The starting design was a helical minibinder of 79 residues, set against a cold shock domain-containing protein from Rhodococcus rhodochrous. Plausible as they may seem, the structures and binding effects described here were computed, not measured.

Target sequence: MTSRGVVRFWRREDGWGAIDCVQTPGGCWVHFSEVEIDGFRALDPGQEVDFEWQKPTGRVEGFAFMATQVRPVRAEHDR

Starting binder: EEEEEEEGLTVEELKEKLKEASEELRELIEEAGIDSPSIQIYARLFRRGTGKFTEKRDLRILLKQMRKLLKKVKAMAAQ

The binder sat on the target through its third and fourth helices and the loop between them. On helix 3, Ile41, Tyr42 and Leu45 covered a largely nonpolar target surface that included Trp29, Val60 and Met66, while Arg48 paired with the target's Glu34. Phe53 in the loop joined Ile61 and Leu62 of helix 4 around the target's Phe32. Helix 4 also supplied salt bridges, from Asp58 to target Arg41 and from Lys68 to target Asp14. Each round mutated the running best, initially this design.

Round 1 introduced p.Ser38Asp, and the predicted effect was neutral. Serine and aspartate both rested against the target's Val60 from helix 3, so the added charge found no new partner. Serine stayed.

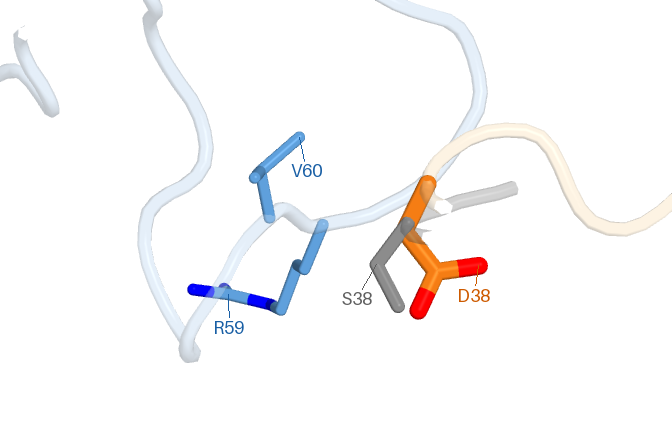
The p.Ser38Asp site, with the old side chain in gray, the new one in orange, and target residues Arg59 and Val60 in blue. In every panel, a dashed line is a polar contact in that particular model; the text follows the consensus of the predictions, so the two can differ.

In round 2, p.Leu28Thr outperformed the starting design in silico and became the running best. This position lay on helix 2, where neither residue kept up any contact with the target, so the interface offered no explanation.

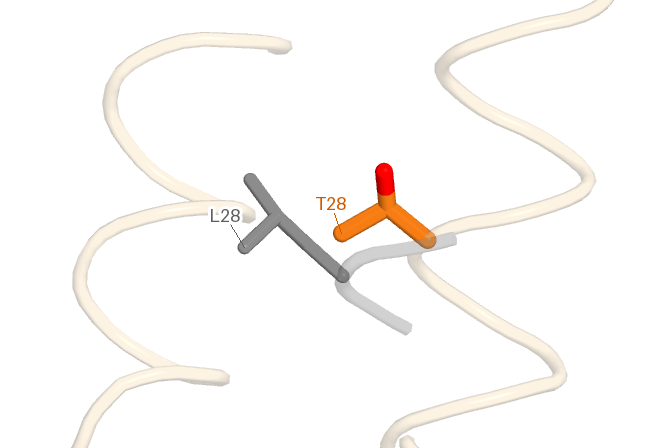
The p.Leu28Thr site, with no target residue near enough to draw.

Round 3 combined p.Ser38Asp, p.Ile61His and p.Leu63Ala, which together were predicted to stabilize the complex. Asp38 settled against target Val60, which serine now only grazed. On helix 4, His61 kept isoleucine's contacts with target Phe32 and Phe40, and position 63 stayed out of the interface. The binder's Gln65 traded hydrogen bonds to target His31 and the Asp14 backbone for one to the Glu13 backbone, which binder Lys68 also reached. A histidine ring may suit its aromatic neighbors, but no single mutation could be credited. All three were carried forward.

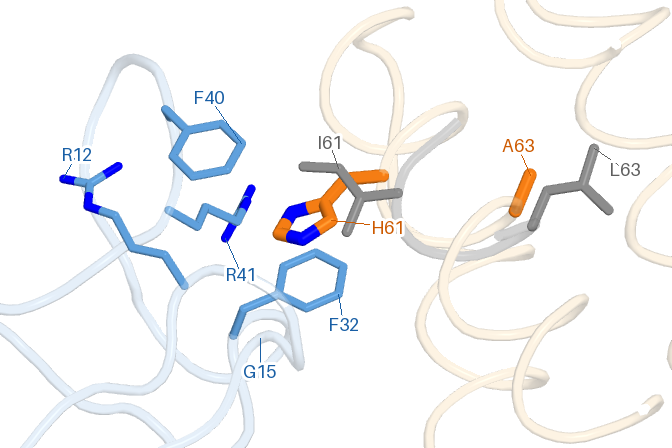
Mutations p.Ile61His and p.Leu63Ala, with target Arg12, Gly15, Phe32, Phe40 and Arg41.

Round 4 brought p.Tyr42Lys, p.Phe53Leu and p.His61Asn, and the predicted effect was negative. Lys42 replaced tyrosine's hydrogen bond to target Glu61 with a salt bridge but lost touch with target His31. Leu53 kept the same neighbors as phenylalanine, while Asn61 held on to target Phe32 and let go of Phe40. Thinner packing may have been the cost, though the mutations were not separated here. The set was dropped.

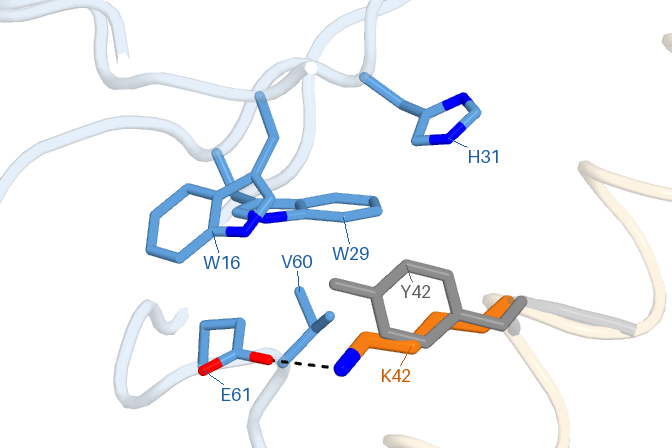
Mutation p.Tyr42Lys among target Trp16, Trp29, His31, Val60 and Glu61.

The mutation in round 5, p.Phe53Glu, was expected to reduce affinity sharply. The loop phenylalanine had lain against the target's Phe32, Ser33 and Arg41; with glutamate, the binder could not be placed reliably at all. Even with an arginine nearby, a carboxylate probably made a poor cover for an aromatic ring, since burying a charge means stripping away its water. The running best stood.

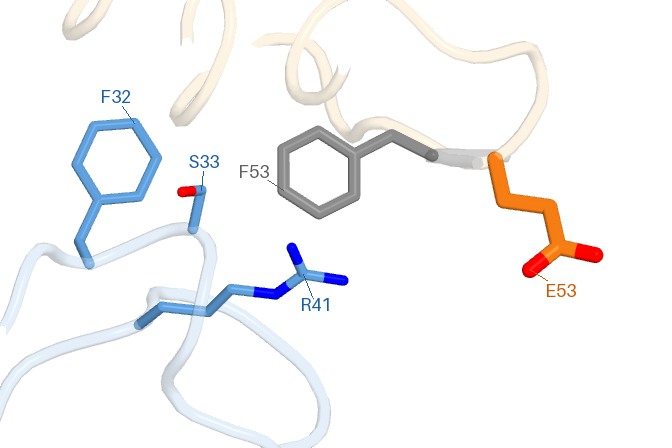
Mutation p.Phe53Glu beside target Phe32, Ser33 and Arg41.

Round 6 tried p.Pro37Ser, which performed about as well as the running best in silico. On helix 3, proline had only brushed target Thr57, whereas serine met Gly58 and hydrogen-bonded to the backbone of Arg59 in the same target loop. Binder Asp38 gained a hydrogen bond to the backbone of target Glu61 but also approached its negative charge. These effects may have canceled, and the mutation was not kept.

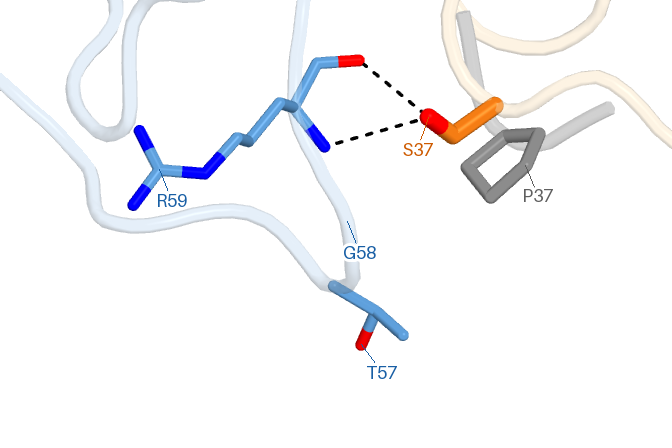
Mutation p.Pro37Ser next to target Thr57, Gly58 and Arg59.

In round 7, p.Lys68Glu was predicted to destabilize the complex severely. The helix 4 lysine had formed a salt bridge with target Asp14 and a hydrogen bond to the backbone of target Glu13. Glutamate lost both and set its own negative charge beside Asp14. Turning attraction into repulsion at this acidic loop was the likely cause, and lysine remained.

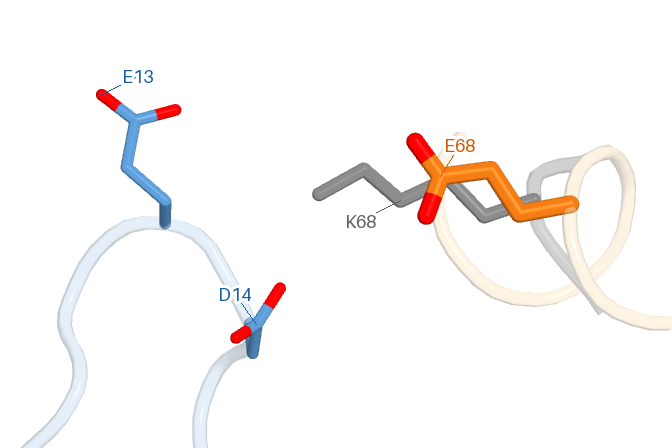
Mutation p.Lys68Glu with target Glu13 and Asp14.

For p.Asp58Val, in round 8, the predicted effect was strongly negative. Aspartate had leaned on target Arg41 and paired with its charge, and the valine variant had no dependable binding arrangement. Valine's side chain cannot form hydrogen bonds, so it presumably left this polar part of the target without a partner. It was discarded.

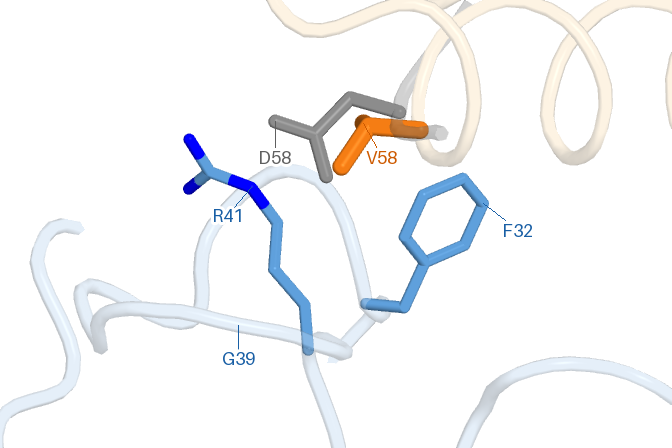
The p.Asp58Val variant laid onto the earlier design's pose, with target Phe32, Gly39 and Arg41.

Round 9 made the mutation p.Tyr42Phe, which underperformed in silico. The ring still lay against target Trp29 and His31 and now reached Val60 too, but without its hydroxyl it could not hydrogen-bond to target Glu61. This suggested that a polar link to that glutamate was worth more than extra nonpolar contact. Tyrosine was retained.

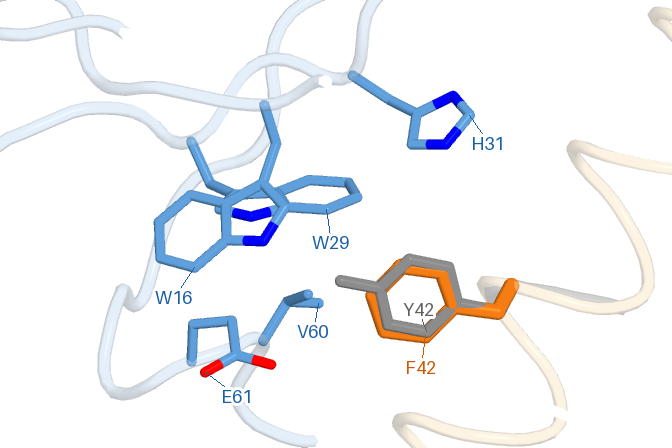
Mutation p.Tyr42Phe among target Trp16, Trp29, His31, Val60 and Glu61.

Round 10 paired p.Asp38Trp with p.His61Ile, a combination expected to reduce affinity greatly. Where aspartate had touched only target Val60, tryptophan spread across that loop, bonded to its backbone and reached target Trp29 and Met66. But binder Ile41 lost target Val60, and binder Tyr42 lost target His31 and its bond to Glu61. On helix 4, Ile61 gave up histidine's contact with target Phe40. The bulky indole may have won its contacts at its neighbors' expense, although either mutation could have contributed. Neither was kept.

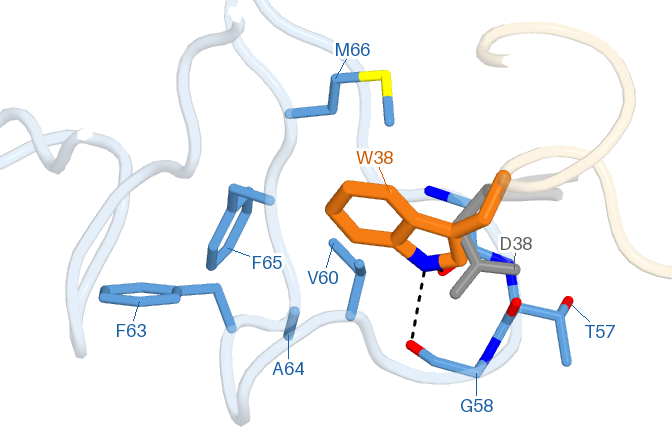
Mutation p.Asp38Trp, with the old binder laid onto the new pose and target residues including Pro56, Thr57, Gly58, Val60 and Met66.

Round 11 changed helix 3 with p.Pro37Ser, p.Leu45Val and p.Gly49Ala, and the predicted effect was positive. Ser37 again bonded to the backbone of target Arg59, and binder Asp38 bonded to the target backbone at Arg59 and Glu61. The smaller Val45 stayed on target Trp29 and His31 while releasing Glu34, and Ala49 just reached target Ser33, where glycine had made no lasting contact. Binder residues 42, 61 and 62 each lost some packing. Since Ser37 alone had been neutral, the gain seemed to need at least one of its companions. The trio entered the running best.

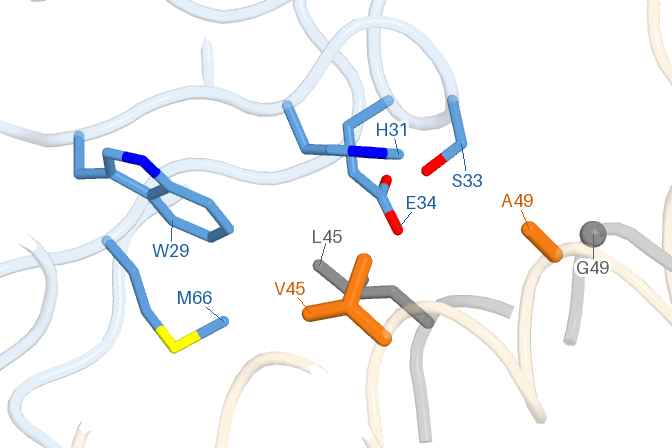
Mutations p.Leu45Val and p.Gly49Ala, with target Trp29, His31, Ser33, Glu34 and Met66.

In round 12, p.Leu62Met was predicted to destabilize the complex. From helix 4, leucine had only skimmed the target's His31 and Phe32, and methionine pressed against both, so the contacts did not explain the result. Fixing a more flexible side chain in place may have carried a cost. Leucine stayed.

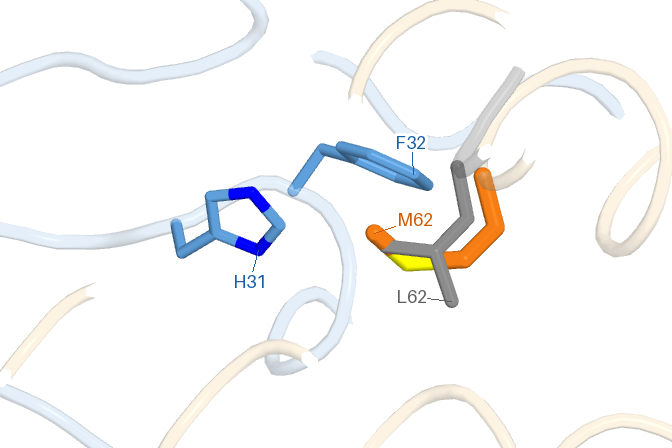
Mutation p.Leu62Met beside target His31 and Phe32.

Round 13 tested p.Phe53Leu alone, and it was expected to enhance affinity. Leucine touched the same target residues as phenylalanine: Phe32, Ser33 and Arg41. Around it, binder Lys52 gained a salt bridge to target Glu36, and binder Arg48 and Asp58 settled against target Glu34 and Phe32, respectively. A smaller hydrophobic side chain perhaps preserved the nonpolar cover while letting its neighbors fit more closely. Leu53 was adopted.

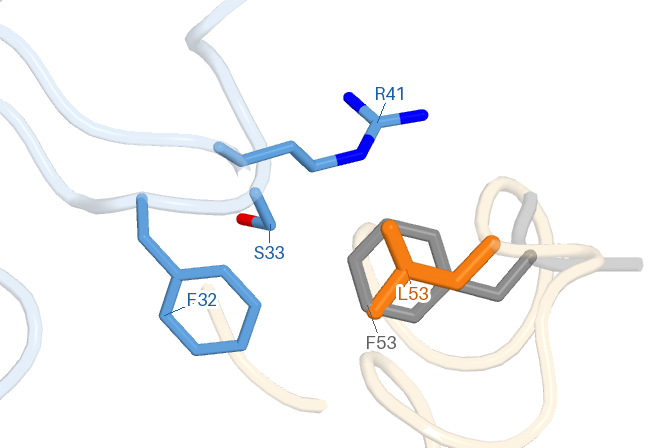
Mutation p.Phe53Leu with target Phe32, Ser33 and Arg41.

Round 14 joined p.Arg57Thr to p.Asp58Tyr and left predicted affinity essentially unchanged. On helix 4, Thr57 lost arginine's faint contact with target Gly39 and Phe40. Tyr58 still lay against target Phe32 and Arg41, with a hydrogen bond to the Arg41 backbone in place of the salt bridge. Meanwhile, binder Glu55 paired with that arginine's charge, possibly compensating. The running best did not change.

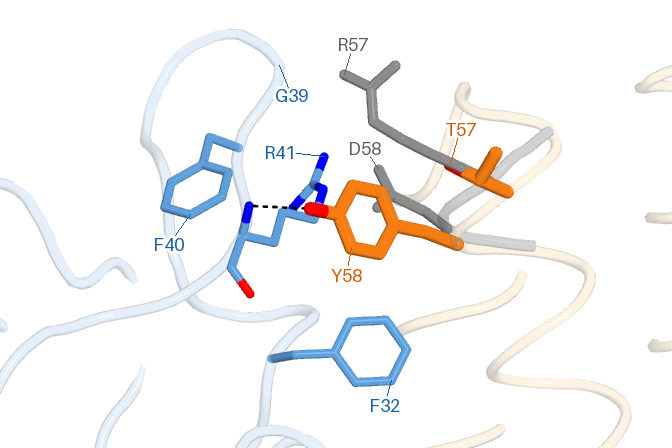
Mutations p.Arg57Thr and p.Asp58Tyr near target Phe32, Gly39, Phe40 and Arg41.

Round 15 isolated p.Tyr42Lys, whose predicted effect was neutral. Lysine gave up the ring's contact with target Trp29 but stayed on Val60 and formed a salt bridge with Glu61, again suggesting that a partner for this target glutamate mattered. Tyrosine was kept. In hindsight, p.His61Asn became the main suspect in round 4, though the surrounding design had changed since then.

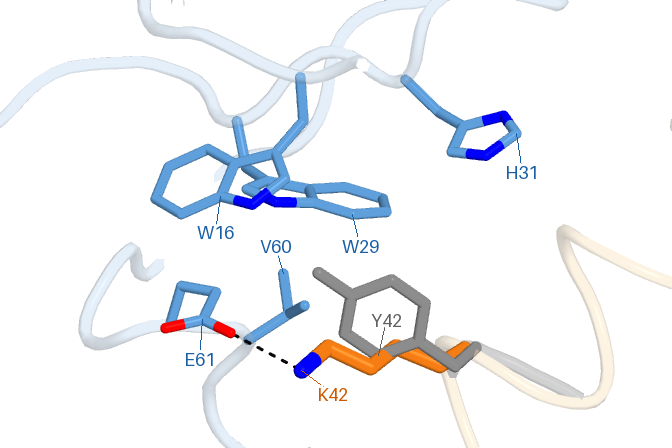
Mutation p.Tyr42Lys with target Trp16, Trp29, His31, Val60 and Glu61.

With p.Arg48Leu and p.Asp58Arg, the round 16 variant underperformed by a wide margin in silico. No trustworthy placement emerged, so its contacts were unknown. The mutations removed the residues that had formed salt bridges to target Glu34 and Arg41, and Arg58 would probably have faced the latter with a like charge. The damage could not be apportioned, and both were rejected.

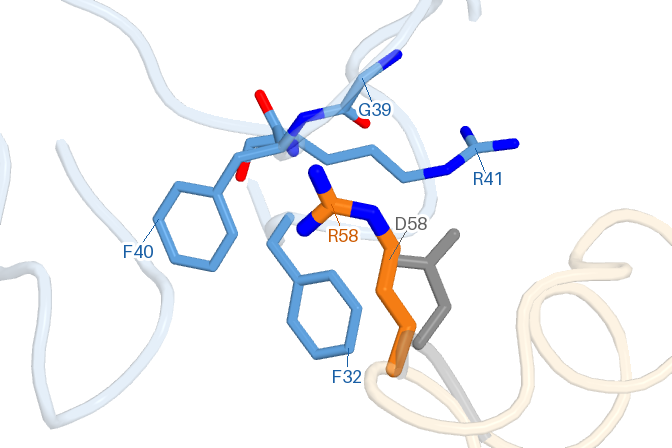
Mutation p.Asp58Arg, with the variant laid onto the earlier design's pose beside target Phe32, Gly39, Phe40 and Arg41.

Round 17 brought p.Glu2Pro and p.Asp58Asn, which were predicted to stabilize the complex. Position 2, on helix 1, did not engage the target in either form. Asn58 exchanged the salt bridge for hydrogen bonds to the target backbone at Gly39 and Arg41, a role suited to an amide that can both donate and accept. Binder Glu55 also bonded to the Gly39 backbone, despite nearing the target's own Asp38, while binder Lys52 lost its links to target Ser33 and Glu36. Asn58 was the visible change at the interface, but its share of the gain was not isolated. Both mutations were carried forward.

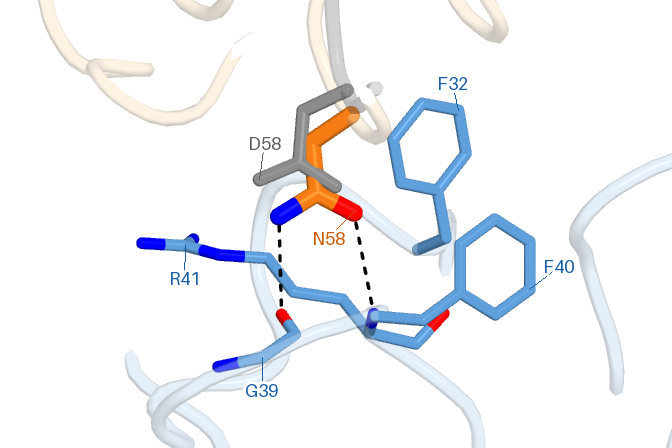
Mutation p.Asp58Asn with target Phe32, Gly39, Phe40 and Arg41.

In round 18, p.Ala49Thr was expected to reduce affinity. Alanine had scarcely met target Ser33, whereas threonine hydrogen-bonded to it and also touched Glu34. However, binder Lys52 lost a salt bridge to target Glu34, and binder Leu53 came off target Phe32. The branched side chain may have nudged the adjoining loop out of position, so alanine remained.

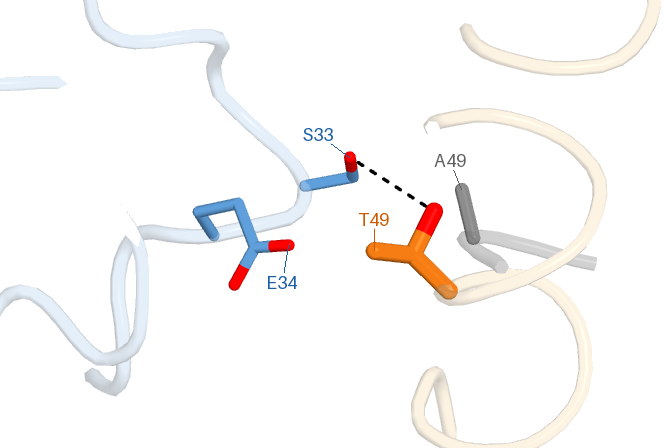
Mutation p.Ala49Thr beside target Ser33 and Glu34.

The overall best was the design from round 17, which far outperformed the start in silico and had a confidently predicted interface. It carried p.Glu2Pro, p.Leu28Thr, p.Pro37Ser, p.Ser38Asp, p.Leu45Val, p.Gly49Ala, p.Phe53Leu, p.Asp58Asn, p.Ile61His and p.Leu63Ala.

Final binder: EPEEEEEGLTVEELKEKLKEASEELRETIEEAGIDSSDIQIYARVFRRATGKLTEKRNLRHLAKQMRKLLKKVKAMAAQ

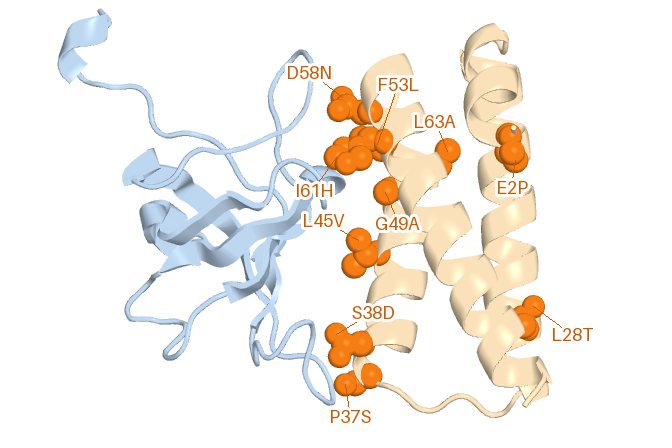
The whole final complex, with the target in pale blue, the binder in pale orange and side chains that differ from the start as orange spheres.

Against this target, the predictions favored modestly sized side chains over two hydrophobic patches, surrounded by well-matched polar groups. Binder Ile41 and Val45 covered the target surface around Trp29, Val60 and Met66, while binder Leu53 and His61 covered target Phe32. Position 53 did best with leucine, less well with phenylalanine and very poorly with glutamate. At nearby position 49, alanine was preferred to threonine.

Among the binder's polar contacts, the predictions favored a positive charge at 68 facing target Asp14, and a hydrogen-bond donor at 42, either tyrosine or lysine, facing target Glu61. Position 58 appeared to need a group able to bond with target Arg41 or its backbone, but not necessarily a charge, and the best design used asparagine. That design also kept Arg48 against target Glu34 and tied Ser37 and Asp38 to the target backbone at Arg59 and Glu61.

The changes to avoid, by these predictions, were glutamate at 53 or 68, valine at 58 and loss of the polar group at 42. Arginine at 58, leucine at 48 and tryptophan at 38 were also suspect, though each was tried only in combination. Larger residues at 49 and 62 touched more of the target yet lowered predicted affinity, so extra contact alone was a poor guide to a better design.